# Side-chain replacements in a minibinder against a cyanobacterial dehydrogenase

The surface covered by the binder belonged to a dehydrogenase from Cyanobacteriota. It was mostly helical, with nonpolar side chains set among polar and charged ones, and the 87-residue minibinder met it with two helices. All structures and binding effects described here came from computation, not measurement.

Target sequence: MNDSFPSDIQQSIQQSLQEIALQMGQPLDERAAERLYRDASLLLDGIPCEPLTLARVAGTLLVYQVQNTEPEELEWFKSHVQQCSNDEEVEELIESIHRTDSL

Starting design: LNIIFIKLYIAFIARLLKVLSSAREFRRAIRHIRRLLKEVDDPEMRKKLKELLKMGKKMLRKAAKEEGESEEEEEEEEEEEEEEERH

The predicted pose of the binder on its target:
């Protein structure tokens, strides 16, 4: 079903998102953090992945939101995550984004 | 931006280590920590990453013992390949 992760793992990811958002000057309430978690979970639907992979996808969405990233870049990321078959491909995608971020 | 992503990874790893329970999960976290150590030059971040690595290895040993597993050596091959690429 959707037993991807226990609730304590989900809460840990959501708390990390809130902590980072606060450091970035854009505090999240609990509902916003849950929304980011759920958005990442939906992008990864059908992809077997580890909790850290979901956290990294959610964290990338958070950074895009805080930095007001162009909608085209956000949709590119979402589309490419959904094309992955496993967490290794998702991790490679995220790492490639980090490299292009050097511009 | 790259620094922000690295800070995110460190924060996630620190929190996840406290709630993960399987040897597989801890091995994956350790792999991420090692990858970050190869990219991060900042001494404070490296110190934090080394502390997380030590914690992750301790937790992996406990989890693997409870599961009756012993898995090793795989990461050593990856490190050797990366060293060759750098040279």
């Amino acid at each position: 079903m959707n037993d991807s992760f226990p609730s304590d793992i989900q809460q840990s990811i959501q708390q990390s998102l809130q902590e980072i958002a606060l450091q970035m000057g854009q505090p999240l309430d609990e509902r916003a953090a849950e929304r980011l978690y759920r958005d990442a979970s939906l992008l990864l639907d059908g992809i077997p992945c580890e909790p850290l992979t979901l956290a990294r996808v959610a964290g990338t969405l958070l950074v895009y939101q805080v930095q007001n990233t162009e909608p085209e870049e956000l949709e590119w990321f979402k589309s490419h995550v959904q094309q992955c078959s496993n967490d290794e491909e998702v991790e490679e995608l995220i790492e490639s984004i980090h490299r292009t971020d050097s511009l | 931006l790259n620094i922000i992503f690295i800070k995110l990874y460190i924060a996630f790893i620190a929190r996840l280590l406290k709630v993960l329970s399987s040897a597989r999960e801890f091995r994956r976290a350790i792999r991420h920590i090692r990858r970050l150590l190869k990219e991060v030059d900042d001494p404070e971040m490296r110190k934090k990453l080394k502390e997380l690595l030590k914690m992750g290895k301790k937790m992996l040993r406990k989890a693997a013992k409870e599961e009756g597993e012993s898995e090793e050596e795989e990461e050593e091959e990856e490190e050797e390949e990366e060293e060759e690429e750098r040279h």

Each variant was built on the running best, initially the starting design, and its replacements were kept only where stated. All replaced residues belonged to the binder.

## Phe12Asn and Val19Gly

In the first helix, Phe12 lay against the target's Ser16, Leu17, Ala55, Arg56 and Gly59, and Val19 against its Ile9. Computed against the running best, the pair was strongly negative for binding. No reliable pose emerged. Both replacements removed nonpolar surface, and glycine may also have loosened the helix.

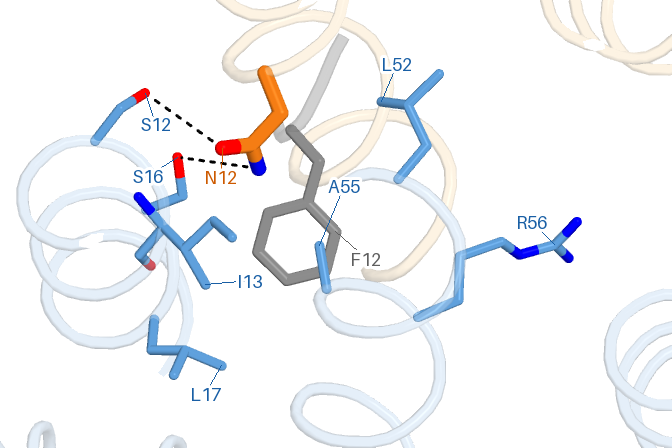
Phe12Asn near the target's Ser16, Leu17, Ala55 and Arg56, with the old side chain gray, the new one orange and target residues blue. In every panel, a dashed line is a polar contact in that particular model; the text goes by what most predictions agree on, which may be fewer bonds.

## Leu8Arg and Leu16Phe

Also in the first helix, Leu8 touched the target's Ile20 and Gly59, and Leu16 its Pro51 and Leu52. With these replacements, predicted binding weakened sharply. The binder's placement became uncertain, perhaps because a charge and a bulky ring fitted poorly into nonpolar packing.

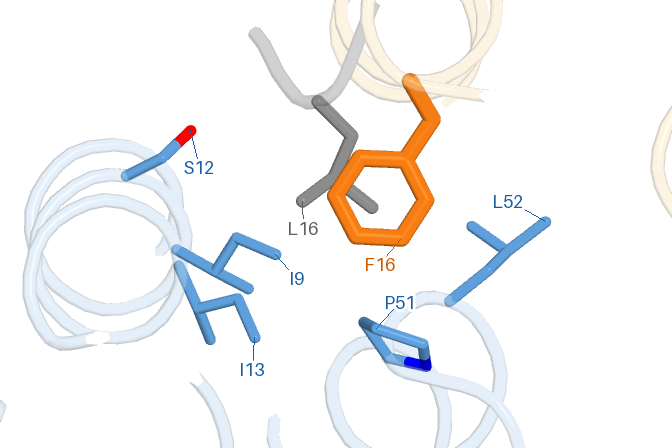
Leu16Phe beside the target's Ile13, Pro51 and Leu52.

## Leu1Glu and Ala11Tyr

The terminal Leu1 had no steady partner, while Ala11 rested on the target's Ile20. The predicted effect on the complex was negligible. Glu1 grazed the target's Asp101 and Ser102, and Tyr11 stayed on Ile20, so the larger ring found no new partner. The binder's Phe12 reached Ile20, but its Arg15 lost some contacts.

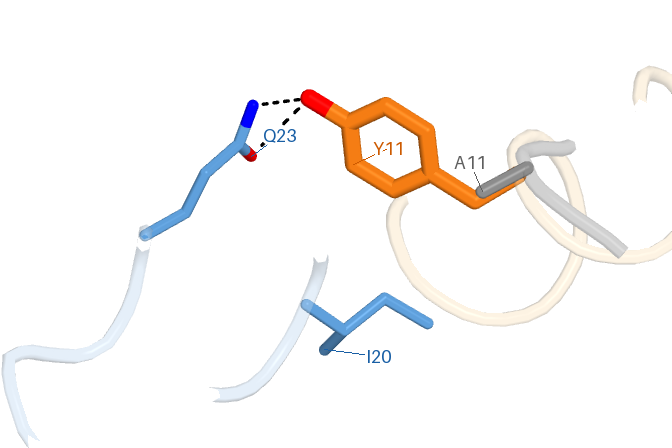
Ala11Tyr near the target's Ile20 and Gln23.

## Asn2Val and Arg35Ser

Asn2 brushed the target's His98 and Asp101, and Arg35, in the second helix, formed a salt bridge with its Glu95. In the calculation, this variant was negative for binding. It had no dependable pose. Serine could not preserve the salt bridge, a plausible cost, though valine may have contributed.

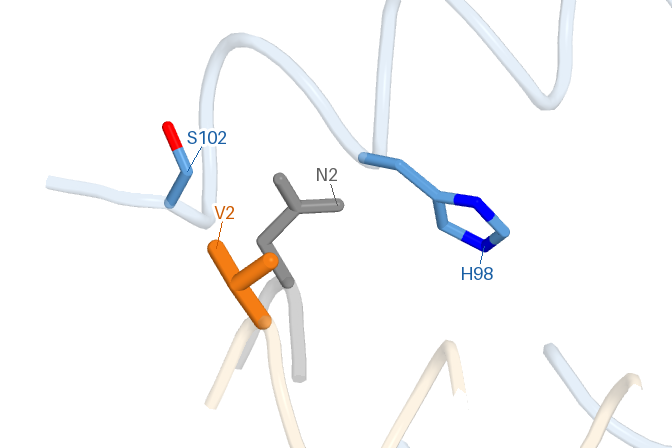
Asn2Val near the target's His98 and Ser102.

## Leu1Trp and Leu8Ala

Leu1 lacked a lasting contact, whereas Leu8 sat against the target's Ile20 and Gly59. With tryptophan and alanine in their places, modelled binding weakened. The pose was unresolved, leaving no contacts to show which replacement mattered.

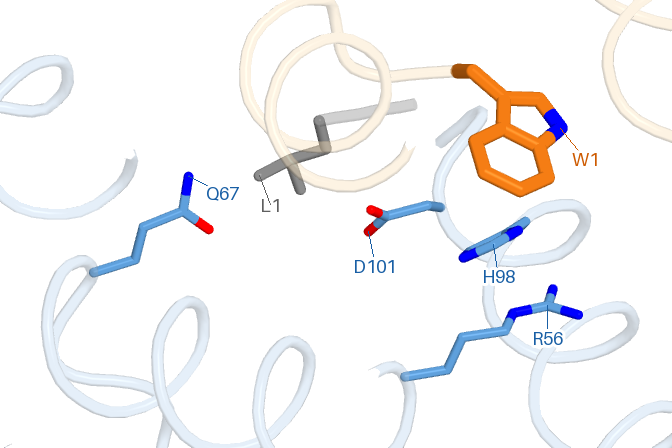
Leu1Trp, laid onto the earlier design's pose, near the target's Gln67, His98 and Asp101.

## Leu1Met and Val19Ala

This variant changed the loose Leu1 together with Val19, which touched the target's Ile9. The computed effect was essentially neutral. Met1 reached the target's His98 and Ala19 still met Ile9, suggesting that a methyl group sufficed there. The binder's Arg28 gained a salt bridge to the target's Glu50, while Arg15 lost a hydrogen bond.

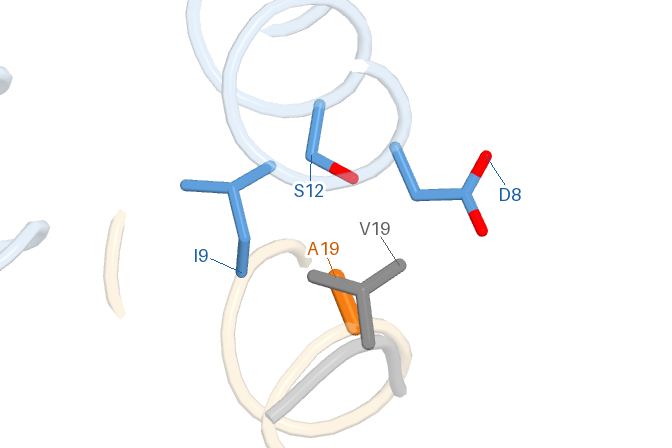
Val19Ala beside the target's Asp8, Ile9 and Ser12.

## Leu8Gln and Arg15Lys

Leu8 contacted the target's Ile20 and Gly59. Arg15, in the first helix, hydrogen-bonded to the target's Gln15 and Ser16 and paired with its Glu19. Relative to the running best, the computed result was negative for binding. No trustworthy pose remained. Glutamine put a polar group beside Ile20, and lysine kept the charge but altered the hydrogen-bonding geometry; either could have hurt.

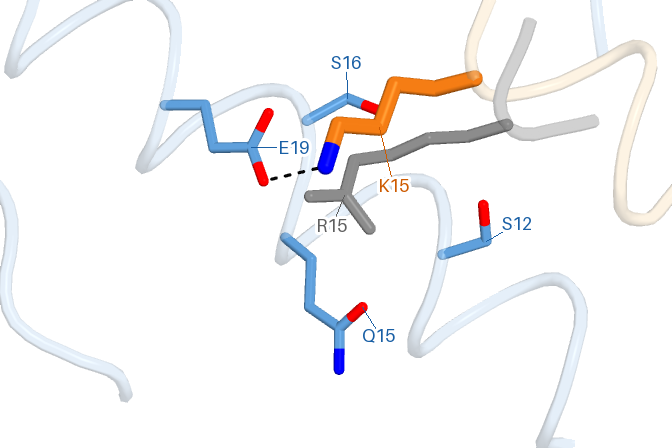
Arg15Lys near the target's Gln15, Ser16 and Glu19.

## Leu8Ala and Tyr9Ala

Next to Leu8 and its contacts with the target's Ile20 and Gly59, Tyr9 leaned on and hydrogen-bonded to the target's Arg56. With both trimmed to alanine, predicted binding declined. The binder found no settled position, possibly because too much contact surface disappeared at once.

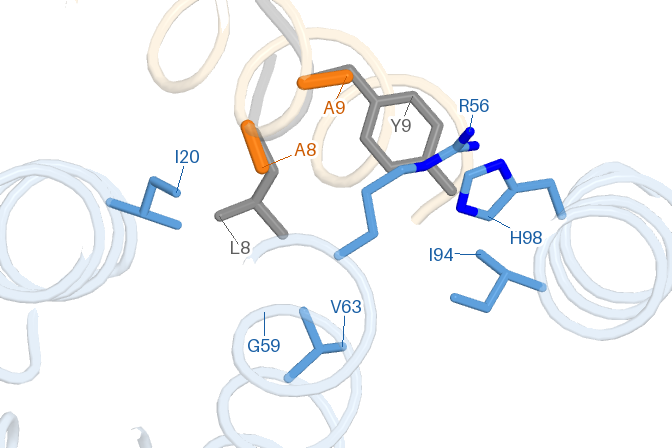
Leu8Ala and Tyr9Ala near the target's Ile20, Arg56 and Gly59.

## Leu8Pro and Leu20Val

Leu8 faced the target's Ile20 and Gly59, while Leu20, in the loop between the helices, skimmed its Ile9. The pair was predicted to be highly unfavorable. The pose was poorly defined. Proline, which cannot donate a backbone hydrogen bond, probably disturbed the first helix.

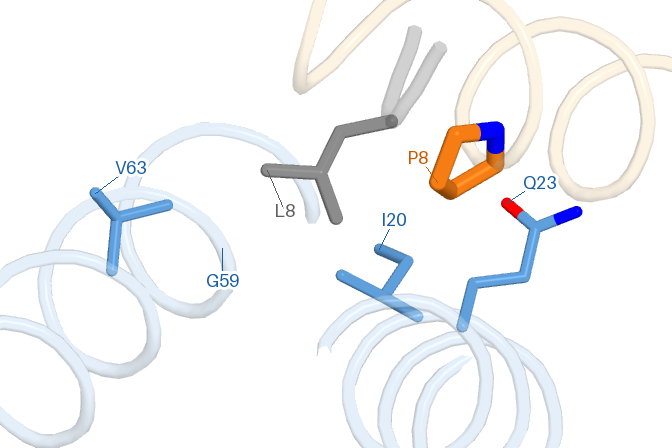
Leu8Pro near the target's Ile20, Gly59 and Val63.

## Leu8Arg and Arg15Glu

Leu8 supplied packing against the target's Ile20 and Gly59, and Arg15 the salt bridge to its Glu19. The comparison with the running best came out strongly negative for computed binding. No convincing complex formed. Arginine brought charge to a nonpolar site, and glutamate was likely repelled by Glu19.

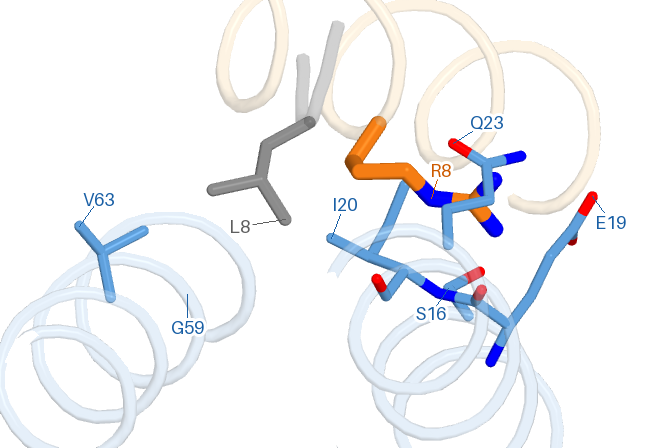
Leu8Arg, laid onto the earlier design's pose, near the target's Ile20, Gly59 and Val63.

## Leu8Ala and Phe12Ile

Leu8 and Phe12, one turn apart, both touched the target's Gly59, with Leu8 also on Ile20 and Phe12 on Ser16, Leu17, Ala55 and Arg56. With both replaced, predicted binding improved greatly, and this variant became the running best.

Ala8 and Ile12 both met the target's Ile20, and Ile12 retained Ala55. The binder's Asn2, Ile4 and Phe5 gained packing against the target's His98, Val63 and Tyr64, respectively, although Tyr9 lost its hydrogen bond to Arg56 and Arg15 its bond to Ser16. The smaller pair may have let the helix seat differently. Leu8Ala had appeared in two poorer variants, so any benefit from it seemed to depend on its companion.

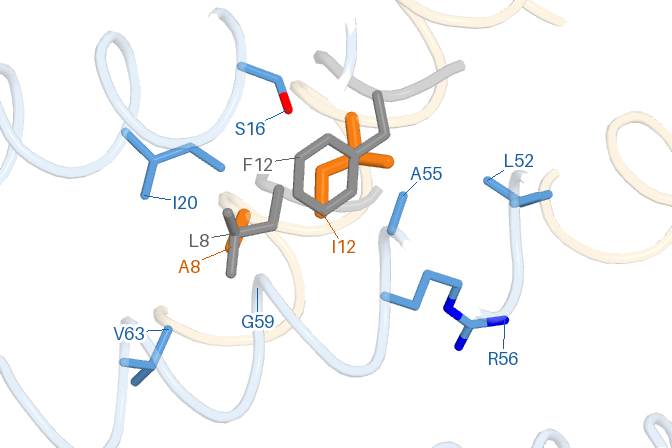
Phe12Ile and Leu8Ala near the target's Ile20, Ala55 and Gly59.

## Arg24Phe and Glu39Asp

In the second helix, Arg24 formed a salt bridge with the target's Glu50. Glu39 paired with the target's Arg99, hydrogen-bonded to its His98 and lay near its Glu95. The modelled effect was markedly unfavorable. Phe24 hardly reached Glu50, and the shorter Asp39 kept only the salt bridge to Arg99. Lost charge pairing and lost reach were both plausible causes.

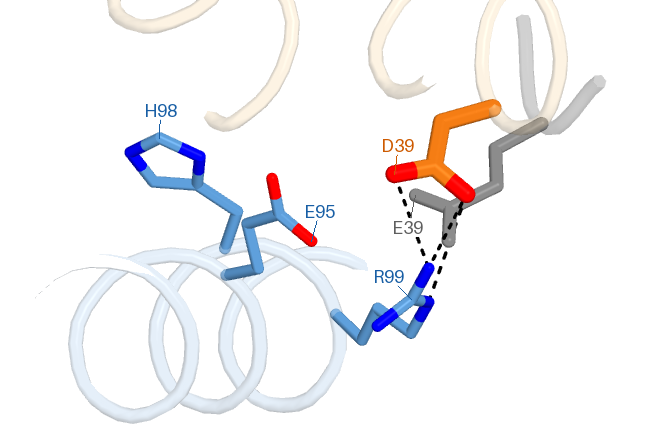
Glu39Asp near the target's Glu95, His98 and Arg99.

## Phe5Gln and Glu25Met

Phe5, in the first helix, nestled against the target's Thr60, Val63, Tyr64 and Ile97. Glu25, in the second, touched the target's Pro51 and sat near the like charge of its Glu50. Computation found the pair strongly negative for binding. No reliable pose survived. Losing the well-packed ring probably outweighed any relief of repulsion.

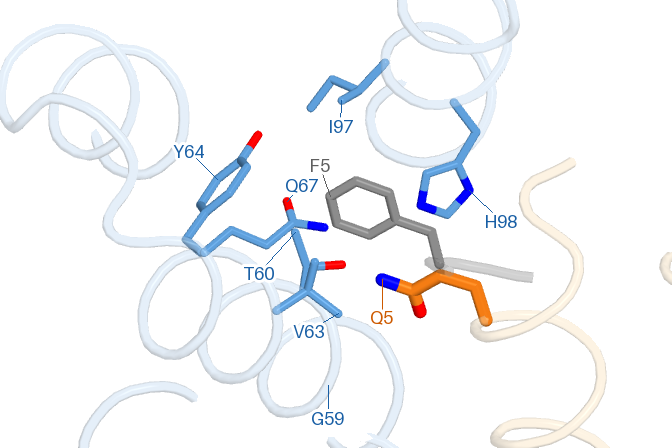
Phe5Gln among the target's Thr60, Val63, Tyr64 and Ile97.

## Ile6Met and Ile12Leu

In the first helix, Ile6 touched the target's His98, and Ile12 its Ile20 and Ala55. With these replacements, predicted binding fell steeply. The pose became uncertain. Both new side chains were nonpolar but lacked isoleucine's branch next to the backbone, suggesting that shape mattered at one or both sites.

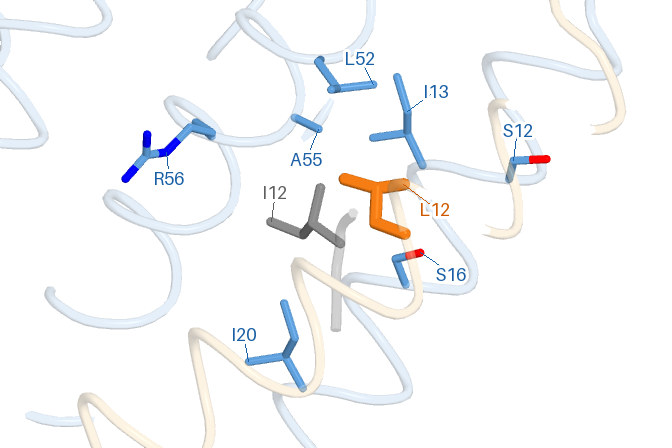
Ile12Leu near the target's Ile20, Leu52 and Ala55.

## Tyr9Phe and Arg28Leu

Tyr9 now hydrogen-bonded to the target's Thr60 and lay against its Arg56, Ile94 and His98. Arg28, in the second helix, paired with the target's Asp87, Glu88 and Glu91. The combined effect was computed to be unfavorable. Phe9 touched the target's Leu52 and Arg56, and Leu28 its Glu50 and Leu52. This packing apparently could not make up for the lost hydrogen bond and salt bridges.

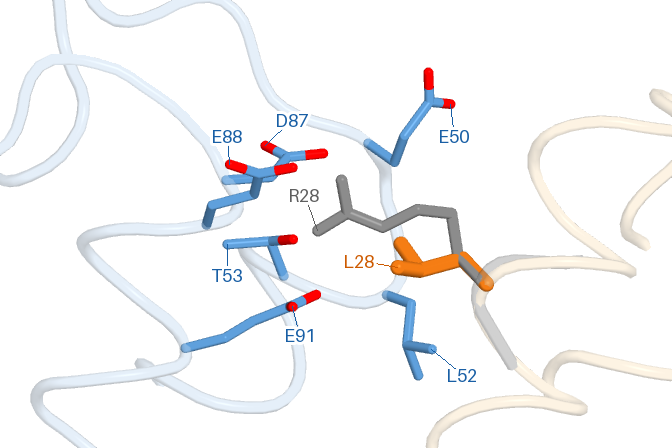
Arg28Leu near the target's Glu50, Leu52, Asp87, Glu88 and Glu91.

## Arg15His and Glu25Ser

Arg15 contacted the target's Ser12, Gln15 and Ser16 and paired with its Glu19, while Glu25 remained close to the target's Glu50. Computed against the running best, the pair was positive for binding and was carried forward. His15 kept the packing and a backbone hydrogen bond to Ser12, and exchanged the salt bridge for a hydrogen bond to Glu19. Ser25 hydrogen-bonded to Glu50. Turning repulsion into attraction there may have helped, but neither replacement was tested alone.

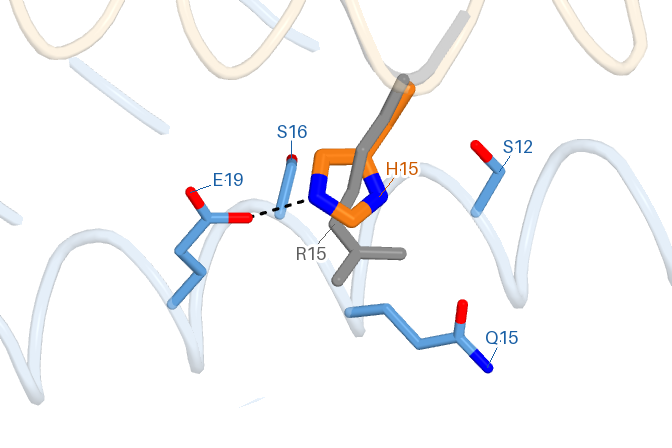
Arg15His beside the target's Ser12, Gln15, Ser16 and Glu19.

## Ala11Val and His32Tyr

Ala11 touched only the target's Ile20. His32, in the second helix, rested on the target's Leu52 and Arg56 and hydrogen-bonded to the latter. With both enlarged, predicted binding improved, giving a new running best. Val11 spread across the target's Ser16, Glu19 and Ile20. Tyr32 lay against the target's Arg56, Glu95 and His98, hydrogen-bonding to His98, and the binder's Arg35 regained its salt bridge to Glu95. Fuller coverage at either site could explain the gain.

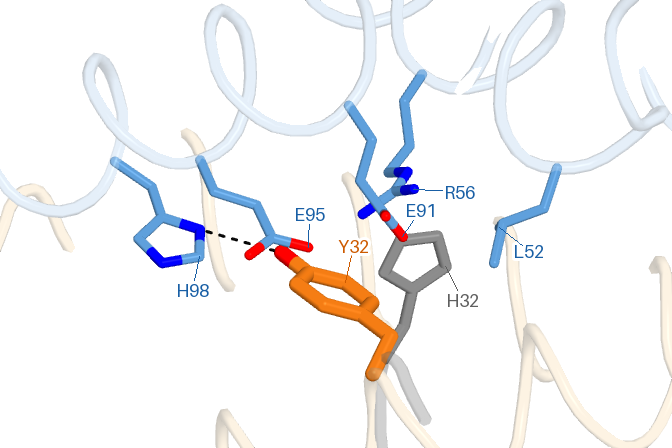
His32Tyr near the target's Arg56, Glu95 and His98.

## Ile12Val and Arg24Lys

Ile12 spanned the target's Ile20 and Ala55, and Arg24 paired with its Glu50. The predicted effect was unfavorable. Lys24 preserved the salt bridge, but Val12, one carbon shorter, touched only Ala55. Losing Ile20 was the likelier cause, though lysine could not be excluded.

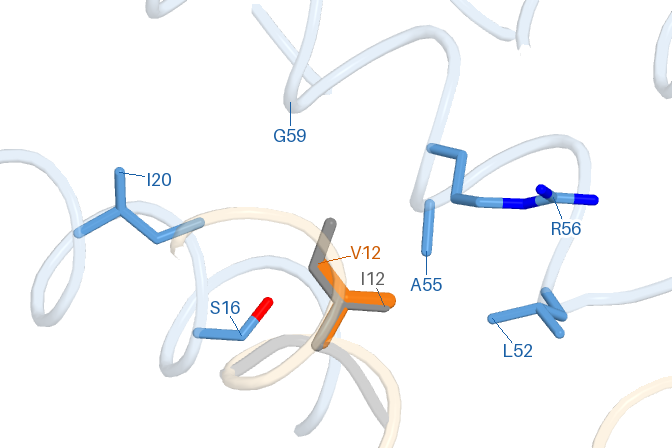
Ile12Val near the target's Ile20 and Ala55.

## What the predictions favored

The best design overall carried Leu8Ala, Ala11Val, Phe12Ile, Arg15His, Glu25Ser and His32Tyr. Its interface was modelled with confidence, and its predicted binding was far better than that of the starting design.

Final design: LNIIFIKAYIVIIAHLLKVLSSARSFRRAIRYIRRLLKEVDDPEMRKKLKELLKMGKKMLRKAAKEEGESEEEEEEEEEEEEEEERH

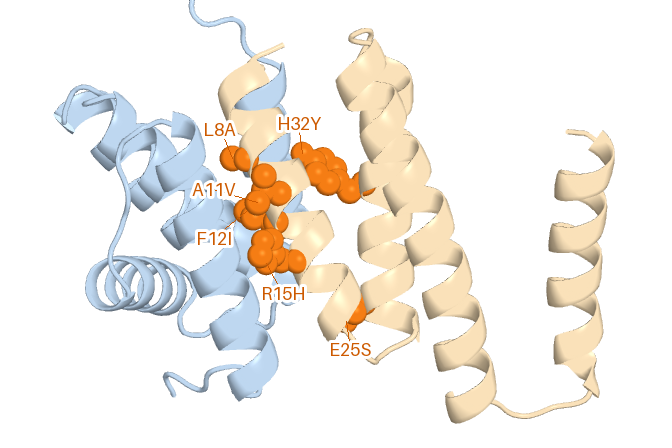
The final complex, with the target pale blue, the binder pale orange and side chains that differ from the start as orange spheres.

Because replacements came in pairs, preferences at single positions remained inferences. Along the first helix, the predictions favored closely fitted nonpolar side chains: Phe5 against the target's Thr60, Val63, Tyr64 and Ile97; Ala8, Val11 and Ile12 together around its Ile20; and Leu16 against its Pro51 and Leu52. Tyr9 and His15 added hydrogen bonds to the target's Thr60 and Glu19.

Along the second helix, they favored arginines at 24, 28, 31 and 35 opposite the target's acidic Glu50, Asp87, Glu88, Glu91 and Glu95. Neutral Ser25 suited the target's Glu50, Tyr32 its His98, and Glu39 its Arg99. Positions 1 and 19 tolerated some change.

The predictions argued against polar or charged residues at 5, 8 and 12, proline within the first helix, and leucine or valine in place of Ile12. They also disfavored an acid facing the target's Glu19 or Glu50, and the removal of positive charge from the second helix.